Researcher: The target is a bacterial acyl carrier protein: MSVEDKVKKIIAEKLGVEIDKVVPEASFVDDLGADSLDLVELIMSMEEEFETDISDEVAEKLLTVKDVIDYINSH

The starting antibody Fv, numbered sequentially along each chain, is: VH: QVQLVQSGAEVKKPGASVKVSCKASGYTFTKYPIHWVRQAPGQGLEWMGYIAHYPTLNEYNQKFKDRVTMTRDTSTSTVYMELSSLRSEDTAVYYCARESDKESAIAYWGQGTLVTVSS VL: DVVMTQSPLSLPVTLGQPASISCRSSQSLLSRTGNTLLHWFQQRPGQSPRRLIYKVSNRDSGVPDRFSGSGSGTDFTLKISRVEAEDVGVYYCSQTVSSRPTFGGGTKVEIK

Predicted complex (target, then binder):
Amino acid sequence: MSVEDKVKKIIAEKLGVEIDKVVPEASFVDDLGADSLDLVELIMSMEEEFETDISDEVAEKLLTVKDVIDYINSH
Amino acid sequence: QVQLVQSGAEVKKPGASVKVSCKASGYTFTKYPIHWVRQAPGQGLEWMGYIAHYPTLNEYNQKFKDRVTMTRDTSTSTVYMELSSLRSEDTAVYYCARESDKESAIAYWGQGTLVTVSS
Amino acid sequence: DVVMTQSPLSLPVTLGQPASISCRSSQSLLSRTGNTLLHWFQQRPGQSPRRLIYKVSNRDSGVPDRFSGSGSGTDFTLKISRVEAEDVGVYYCSQTVSSRPTFGGGTKVEIK
Repeated sequence: MSVEDKVKKIIAEKLGVEIDKVVPEASFVDDLGADSLDLVELIMSMEEEFETDISDEVAEKLLTVKDVIDYINSH
Repeated sequence: QVQLVQSGAEVKKPGASVKVSCKASGYTFTKYPIHWVRQAPGQGLEWMGYIAHYPTLNEYNQKFKDRVTMTRDTSTSTVYMELSSLRSEDTAVYYCARESDKESAIAYWGQGTLVTVSS
Repeated sequence: DVVMTQSPLSLPVTLGQPASISCRSSQSLLSRTGNTLLHWFQQRPGQSPRRLIYKVSNRDSGVPDRFSGSGSGTDFTLKISRVEAEDVGVYYCSQTVSSRPTFGGGTKVEIK
């Protein structure tokens, strides 16, 4: 399973949205309905799945599905 | 064992500030948000806000937003809640509490800290 | 804010008899993940709250099976099948469908 496929699956599961709505340009807040606590849990799920560290400053800039995919692909 | 141990009772005058500490142990401190909930004497539970690993994602109850500050010290696994411009209505037991996850709510509670505001 | 309304406010019960506590929410507690985010807490005299039941009907670890939860939509019930002396305290329902949890006003269970 690709990084993109894993990221989309986690987002769909954590936010309770259909996977076909989890497109790269989708905003977590505006398009997928995430609140701040959803984002906390989502980011921590990404750290665990991909064994990566996401700093406070990076977390603040992860606004879209693509932002997450790009971060994980470069780290 | 998850434990949340809070600082001791405080007596304050109106207009002062109070800072309550909550020391966490038994889990990876940064993985779970800490909530603050208060309970006035003989009253129910009132959510004040939470502090998360990512400070920009902290959230405060609008009622307290202008008077509450939540901070953390990862090196000591301690969360702080500071409430300023105290009023007699702020007399309450203040609890820190760790969620298990967003959908399953708060699972672990500190022992509570009584803050008394009297003139 | 989601308003949570409990009844009764006070519930005197005979030892060994059942008790039933009602909780009603101002809106549906069904989340977009398909879970209903209604929870119950117990607060014994002089103690911190303790989670009893999460997501309507799931008992927390160490909670006796005499406690059960049910309900859907906006109407929920906590039942104690046979009240024991250790069940004295105040019971709160709570919701986490929004980022701001809210609590019911509490139901005080006493032995009469």

Modeller: All structures and binding outcomes here are computed predictions, and none comes from a laboratory measurement.

Researcher: What does L:Arg32Val do, in the light chain's CDR-L1?

Modeller: It gives a predicted loss. A long, positively charged side chain becomes a short, branched hydrophobic one. Neither the starting antibody nor this variant has a reliable placement on the target, so contacts cannot explain the result. The starting design remains the parent sequence, the best so far and the basis for the next variant.

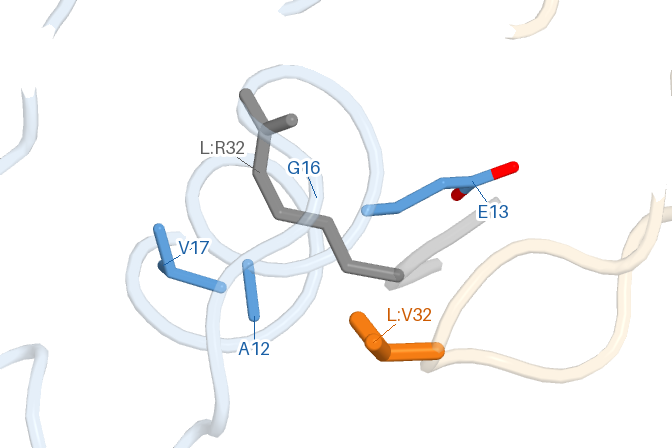
L:Arg32Val with target Ala12, Glu13, Gly16 and Val17, the old binder overlaid on the new pose; close-ups show the old side chain in gray, the new in orange and target residues in blue. These views use one predicted model apiece and draw its polar contacts as dashes; the discussion ignores those that don't recur across predictions.

Researcher: What about H:Lys31Leu/H:Tyr50Glu/H:Leu57Tyr in the heavy chain?

Modeller: That set is predicted to weaken binding. It removes a positive charge from CDR-H1 and adds a negative one to CDR-H2, where a leucine also turns aromatic. A more negative antibody may suit this acidic target poorly, but that is an inference from sequence alone.

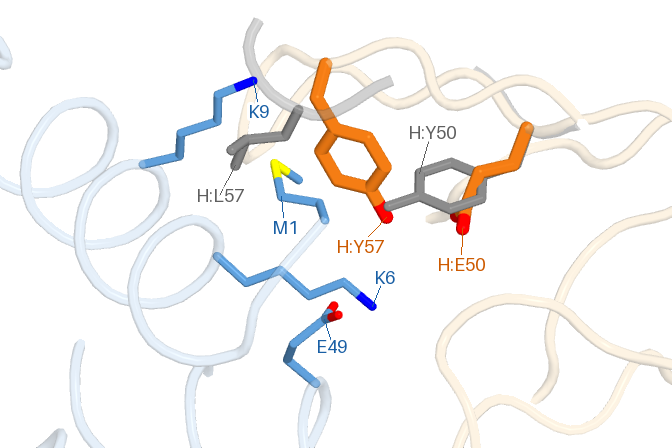
H:Leu57Tyr/H:Tyr50Glu in an overlay with target Met1, Lys6, Lys9 and Glu49.

Researcher: And H:Ala52Ile by itself?

Modeller: The outcome is a predicted loss. Isoleucine needs much more room in CDR-H2 than alanine's methyl group, though without a trustworthy pose I cannot say whether it crowds anything.

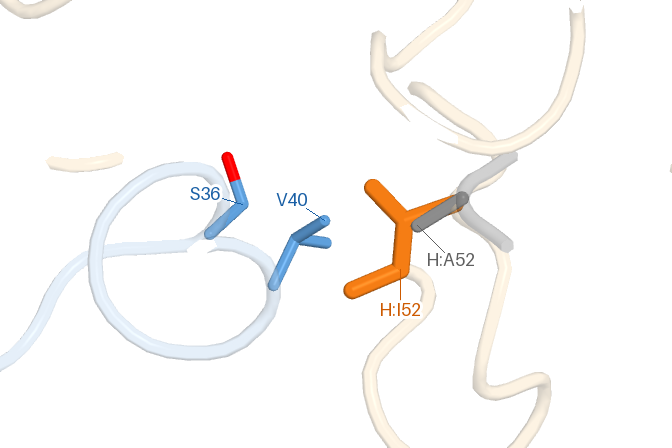
H:Ala52Ile in an overlay with target Ser36 and Val40.

Researcher: How does H:Ala52Gln/H:Tyr54Pro/L:Ser99Asn fare?

Modeller: It is predicted to weaken binding. CDR-H2 takes on a longer polar side chain and trades an aromatic ring for backbone-restricting proline, while CDR-L3 gains an amide. The placement stays uncertain, and the three effects cannot be separated.

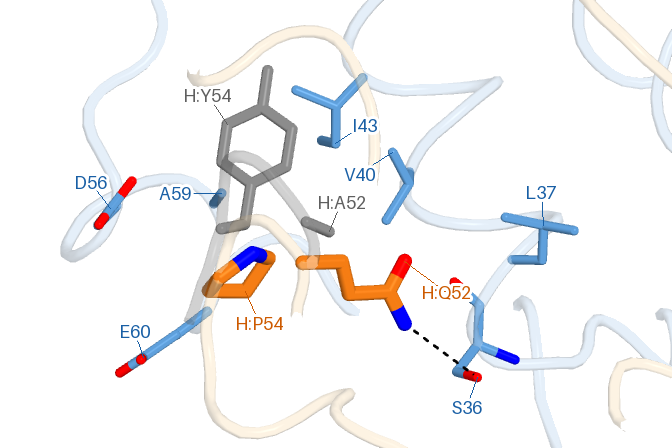
H:Tyr54Pro/H:Ala52Gln with target residues including Ser36, Leu37, Val40 and Ile43.

Researcher: What happens with L:Arg32Ser?

Modeller: This brings a predicted loss. Small polar serine and hydrophobic valine both fall short of arginine at this CDR-L1 position. That suggests its charge or reach is useful, although neither variant has dependable contacts to show how.

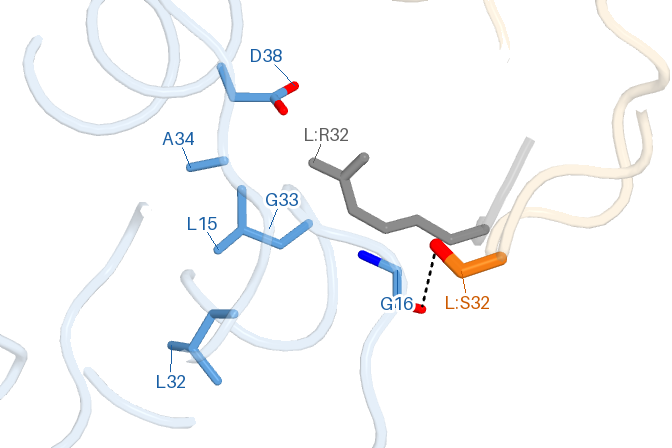
L:Arg32Ser with target Leu15, Gly16, Leu32, Gly33, Ala34 and Asp38.

Researcher: Suppose the swaps are H:Leu57Pro/H:Glu99Leu/L:Arg32His.

Modeller: Together they are predicted to weaken binding. Proline constrains CDR-H2, leucine replaces an acid in CDR-H3, and the CDR-L1 arginine becomes a shorter, mostly neutral histidine. Losing the arginine may contribute, given the single swaps there, but the complex is too uncertain to tell.

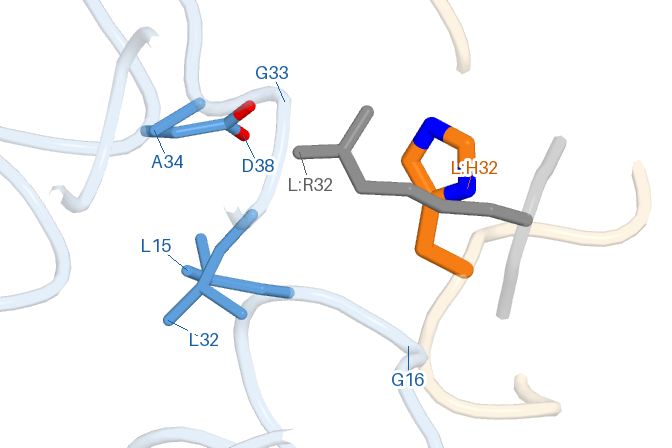
L:Arg32His with target residues including Leu15, Gly33 and Asp38.

Researcher: What comes of H:Ala52Ser/H:Leu57Phe/H:Asp101Phe?

Modeller: A predicted loss. The variant adds a hydroxyl and an aromatic ring to CDR-H2, and puts another ring in place of a CDR-H3 acid. The extra hydrophobic surface does not produce a well-defined complex.

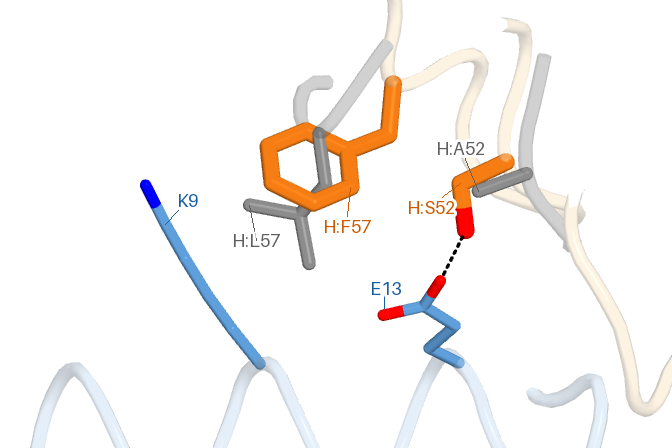
H:Leu57Phe/H:Ala52Ser in an overlay with target Lys9 and Glu13.

Researcher: How about the single swap H:Lys102Val in CDR-H3?

Modeller: It is predicted to weaken binding. Removing a positive charge could reduce the general attraction to an acidic protein, but I have no reliable contact to attribute it to.

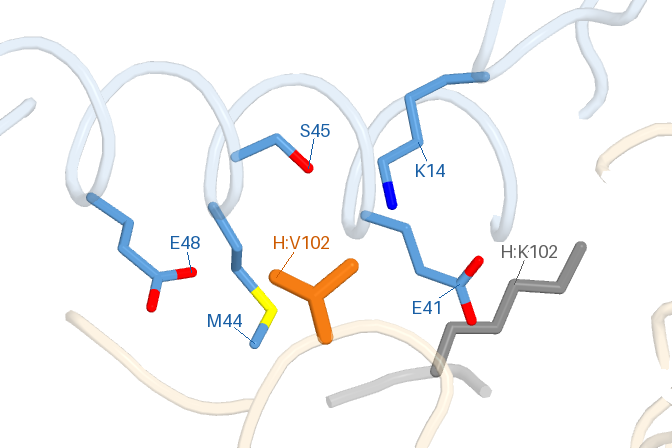
H:Lys102Val in an overlay with target Lys14, Glu41, Met44, Ser45 and Glu48.

Researcher: Where does H:Tyr54Ala/H:Asp101Phe/L:Arg32Ser come out?

Modeller: It comes out as a predicted loss, with the pose still unresolved. CDR-H2 loses a ring and CDR-H3 gains one. Since L:Arg32Ser is unfavorable alone, this says little about either heavy-chain swap.

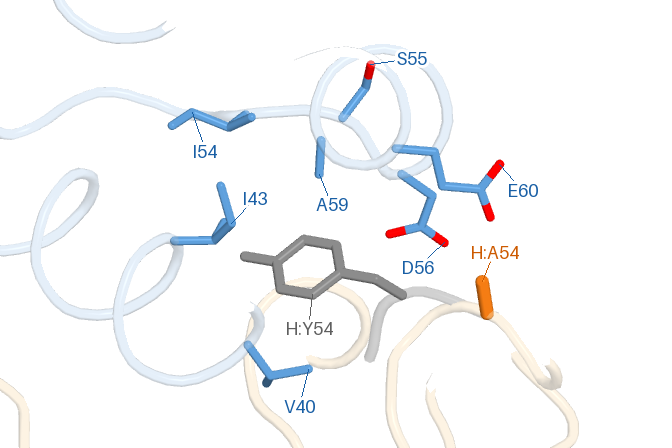
H:Tyr54Ala with target residues including Val40, Ile43, Ile54 and Ala59.

Researcher: And H:Leu57Trp/L:Thr33Ala/L:Ser99Val?

Modeller: This combination is predicted to weaken binding. It adds bulk to CDR-H2 and strips a hydroxyl from each of CDR-L1 and CDR-L3. There is no settled interface from which to read a cause.

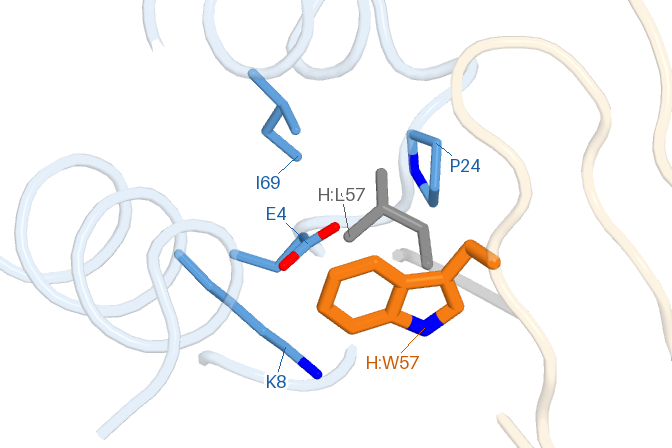
H:Leu57Trp in an overlay with target Glu4, Lys8, Pro24 and Ile69.

Researcher: What is the effect of H:Thr30Met/H:Ala52Ile/H:Lys102Leu?

Modeller: The effect is a predicted loss, so the parent sequence is still the starting design. Each heavy-chain CDR becomes more hydrophobic, and no clear pose emerges. The result agrees with the single swaps that put isoleucine at H:52 or removed H:Lys102.

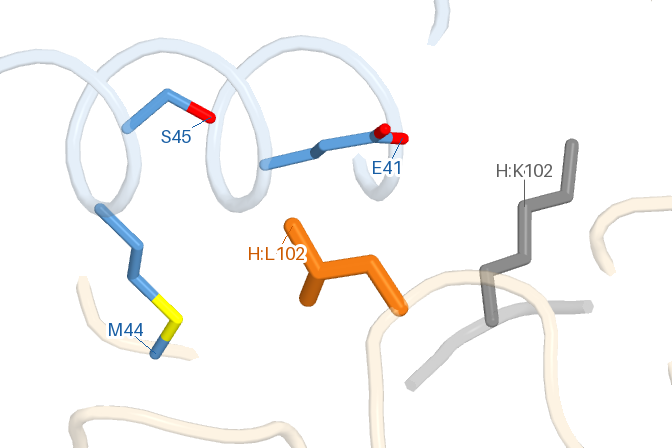
H:Lys102Leu in an overlay with target Glu41, Met44 and Ser45.

Researcher: What about H:Tyr54Trp/H:Glu99Tyr/H:Asp101Leu?

Modeller: That gives a large predicted gain and becomes the parent sequence. Where there was no dependable placement, the antibody now has a defined site. H:Trp54 in CDR-H2 lies against target Val40, Ile43, Met44, Glu47 and Ala59, and hydrogen-bonds to the backbone of target Ile54. In CDR-H3, H:Tyr99 rests on target Leu37, while H:Leu101 meets target Val40, Glu41 and Met44.

The site is a hydrophobic helix face bordered by acids. Replacing two antibody carboxylates plausibly removes repulsion while supplying nonpolar surface, and tryptophan offers both a broad ring and a hydrogen-bond donor. The swaps arrive together, so the credit belongs to the set.

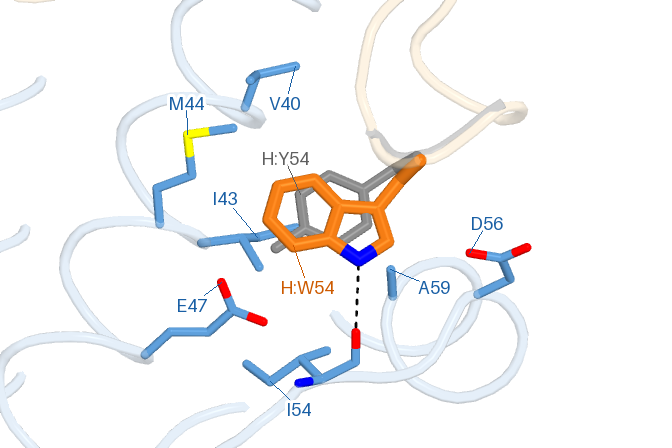
H:Tyr54Trp with target Val40, Ile43, Met44, Glu47, Ile54, Asp56 and Ala59.

Researcher: On that parent sequence, what does H:Leu57Trp/H:Leu101Trp/L:Ser99Phe do?

Modeller: It is predicted to weaken binding sharply and is not kept. In the parent sequence, H:Leu57 touches target Leu39 and Val40, H:Leu101 sits on the same helix, and L:Ser99 contacts target Asp35 and Leu37, with a backbone hydrogen bond to that aspartate. With large aromatics at all three positions, the defined pose disappears. Overcrowding is a reasonable guess, though no one swap can be blamed.

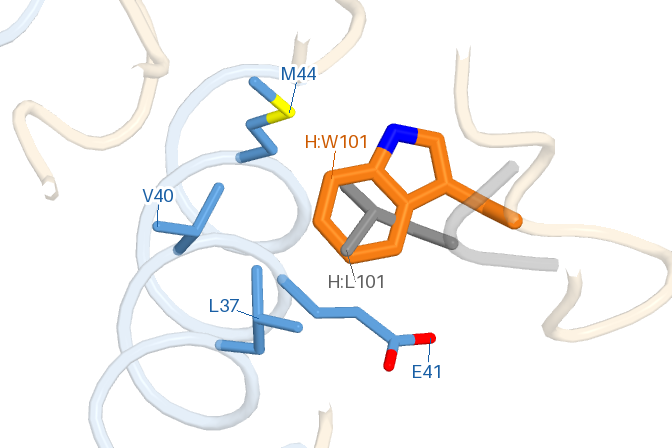
H:Leu101Trp, overlaid on the earlier design's pose, with target Leu37, Val40, Glu41 and Met44.

Researcher: How does H:His53Lys in CDR-H2 fare?

Modeller: It is predicted to strengthen binding and joins the parent sequence. The histidine only grazes target Met44 and Asp56. Lysine lies along target Met44 and forms salt bridges with target Glu47 and Asp53. As a lone swap, it accounts for the gain, probably because its hydrocarbon stem suits the edge of the hydrophobic patch while its charged tip reaches the acids beyond.

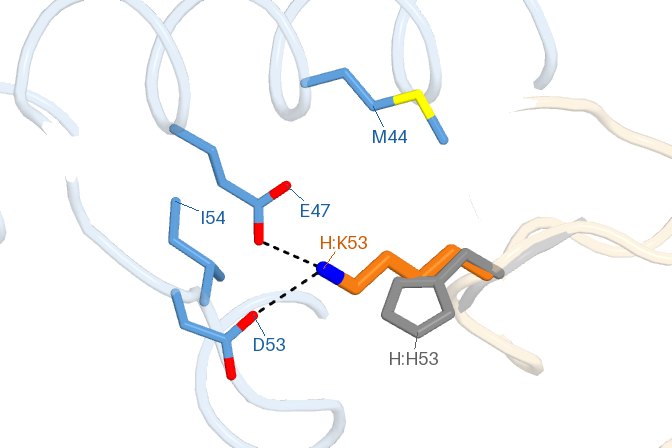
H:His53Lys with target Met44, Glu47, Asp53 and Ile54.

Researcher: What happens with H:Lys53His/H:Trp54Tyr/H:Tyr99Arg?

Modeller: A large predicted loss follows, and the parent sequence stands. The variant gives up the salt-bridging lysine, the tryptophan that spans target Val40, Ile43 and Met44, and the tyrosine on target Leu37. It can no longer be placed reliably. H:Leu101 is still present, so that leucine is not enough in this setting, and an arginine at H:99 does not rescue the variant despite the target's acidity.

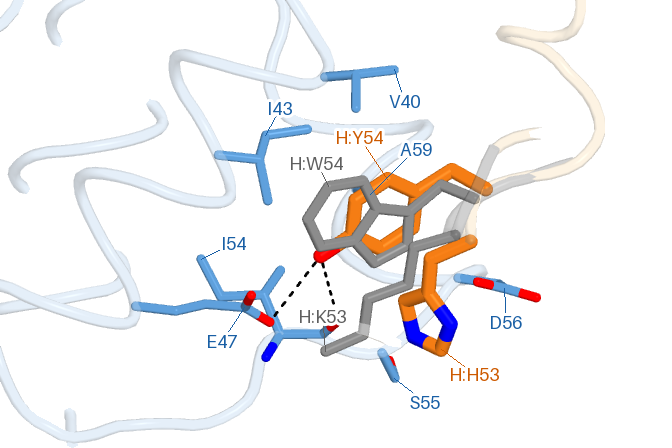
H:Trp54Tyr/H:Lys53His with target residues including Val40, Ile43, Glu47 and Ile54.

Researcher: And H:Thr56His/H:Ala107Asp/L:Thr33Gln?

Modeller: This is a predicted gain, and all three swaps are carried forward. In CDR-H2, H:Thr56 touches target Glu60, whereas histidine reaches target Ala59 as well. In CDR-L1, L:Thr33 merely brushes the target from Glu13 to Gly16; the longer glutamine hydrogen-bonds to the backbone of target Lys14 and rests against target Leu15 and Gly16. Position H:107 in CDR-H3 has no consistent target contact before or after.

Elsewhere, H:Trp54 picks up target Asp56, and H:Leu57 and H:Glu59 settle against target Ser36, while H:Tyr50 loses a hydrogen bond to the backbone of target Leu37. Better reach at the edges of the site may explain the gain, but no swap is isolated.

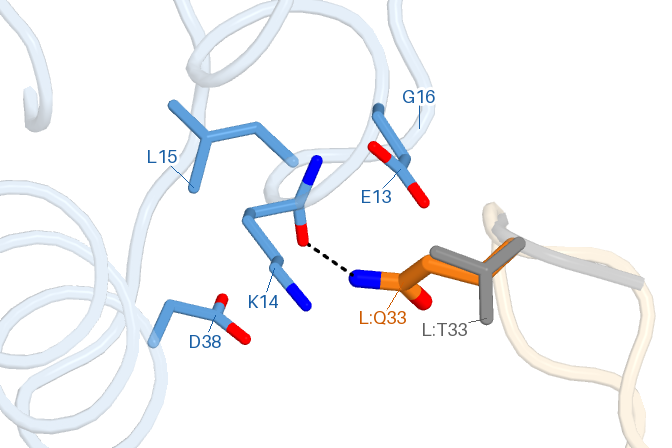
L:Thr33Gln with target Glu13, Lys14, Leu15, Gly16 and Asp38.

Researcher: What does H:Pro33Ile/H:Leu101Phe/L:Ser98Thr do?

Modeller: Predicted binding is essentially unchanged, so the parent sequence is retained. Isoleucine in CDR-H1 contacts target Leu37, as proline does. H:Phe101 keeps the leucine's partners, target Val40, Glu41 and Met44, and adds target Leu37. In CDR-L3, the serine's faint touch on target Asp35 gives way to no consistent contact.

H:Tyr50 regains its hydrogen bond to the target Leu37 backbone but loses one to target Ser36. Packing is also lost between H:Lys53 and target Met44, and between L:Arg32 and target Gly33. These small changes may simply offset one another.

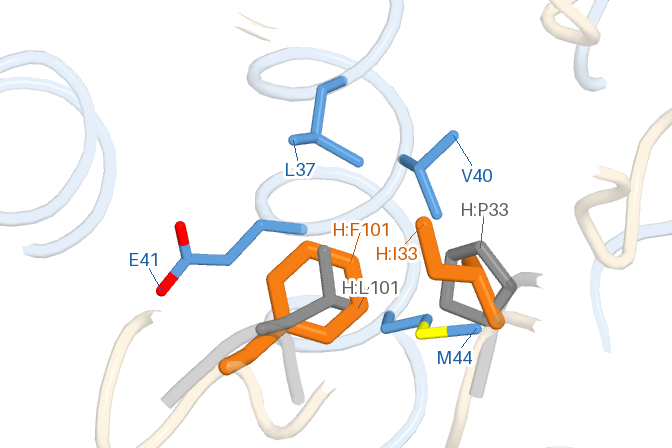
H:Leu101Phe/H:Pro33Ile with target Leu37, Val40, Glu41 and Met44.

Researcher: Which design is best overall?

Modeller: The one carrying H:His53Lys/H:Tyr54Trp/H:Thr56His/H:Glu99Tyr/H:Asp101Leu/H:Ala107Asp/L:Thr33Gln. It shows a large predicted gain over the start and has a confidently modelled interface.

Its sequence is: VH: QVQLVQSGAEVKKPGASVKVSCKASGYTFTKYPIHWVRQAPGQGLEWMGYIAKWPHLNEYNQKFKDRVTMTRDTSTSTVYMELSSLRSEDTAVYYCARYSLKESAIDYWGQGTLVTVSS VL: DVVMTQSPLSLPVTLGQPASISCRSSQSLLSRQGNTLLHWFQQRPGQSPRRLIYKVSNRDSGVPDRFSGSGSGTDFTLKISRVEAEDVGVYYCSQTVSSRPTFGGGTKVEIK

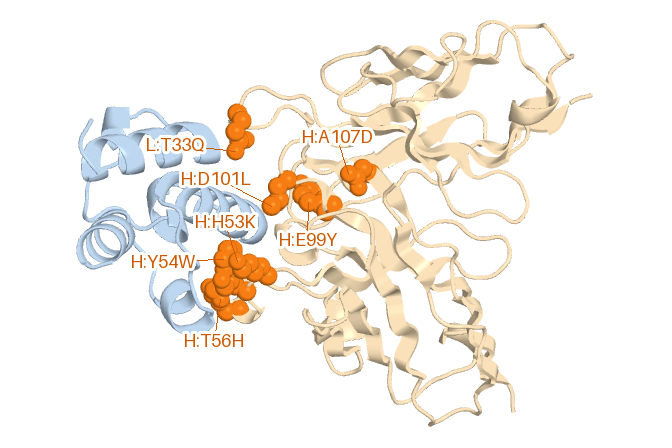
The whole final complex, with the target in pale blue, the antibody in pale orange and side chains that differ from the start as orange spheres.

Researcher: So what does this target want from a binder?

Modeller: The predictions favor a hydrophobic cover for the helix bearing target Leu37, Val40, Ile43 and Met44. That means tryptophan at H:54, which also hydrogen-bonds to the target backbone, an uncharged aromatic such as tyrosine at H:99, and leucine at H:101, where phenylalanine also appears tolerated. H:Pro33, H:Tyr50, H:Leu57 and the small H:Ala52 and L:Ser99 complete the cover.

Around it, they favor positive charges that reach particular acids: H:Lys53 for target Glu47 and Asp53, and L:Arg32 for target Asp38. That arginine also hydrogen-bonds to the backbone of target Leu15, Leu32 and Gly33. Polar side chains fill out the rim, with L:Gln33 at the backbone of target Lys14, H:Tyr50 and H:Glu59 bonding to target Ser36, and H:His56 against target Ala59 and Glu60.

Single swaps on the starting design argue against valine or serine at L:32, isoleucine at H:52 and valine at H:102. The combined swaps argue, less specifically, against leaving acids at H:99 and H:101, giving up H:Lys53, H:Trp54 and H:Tyr99 together, or putting large aromatics at H:57, H:101 and L:99 all at once.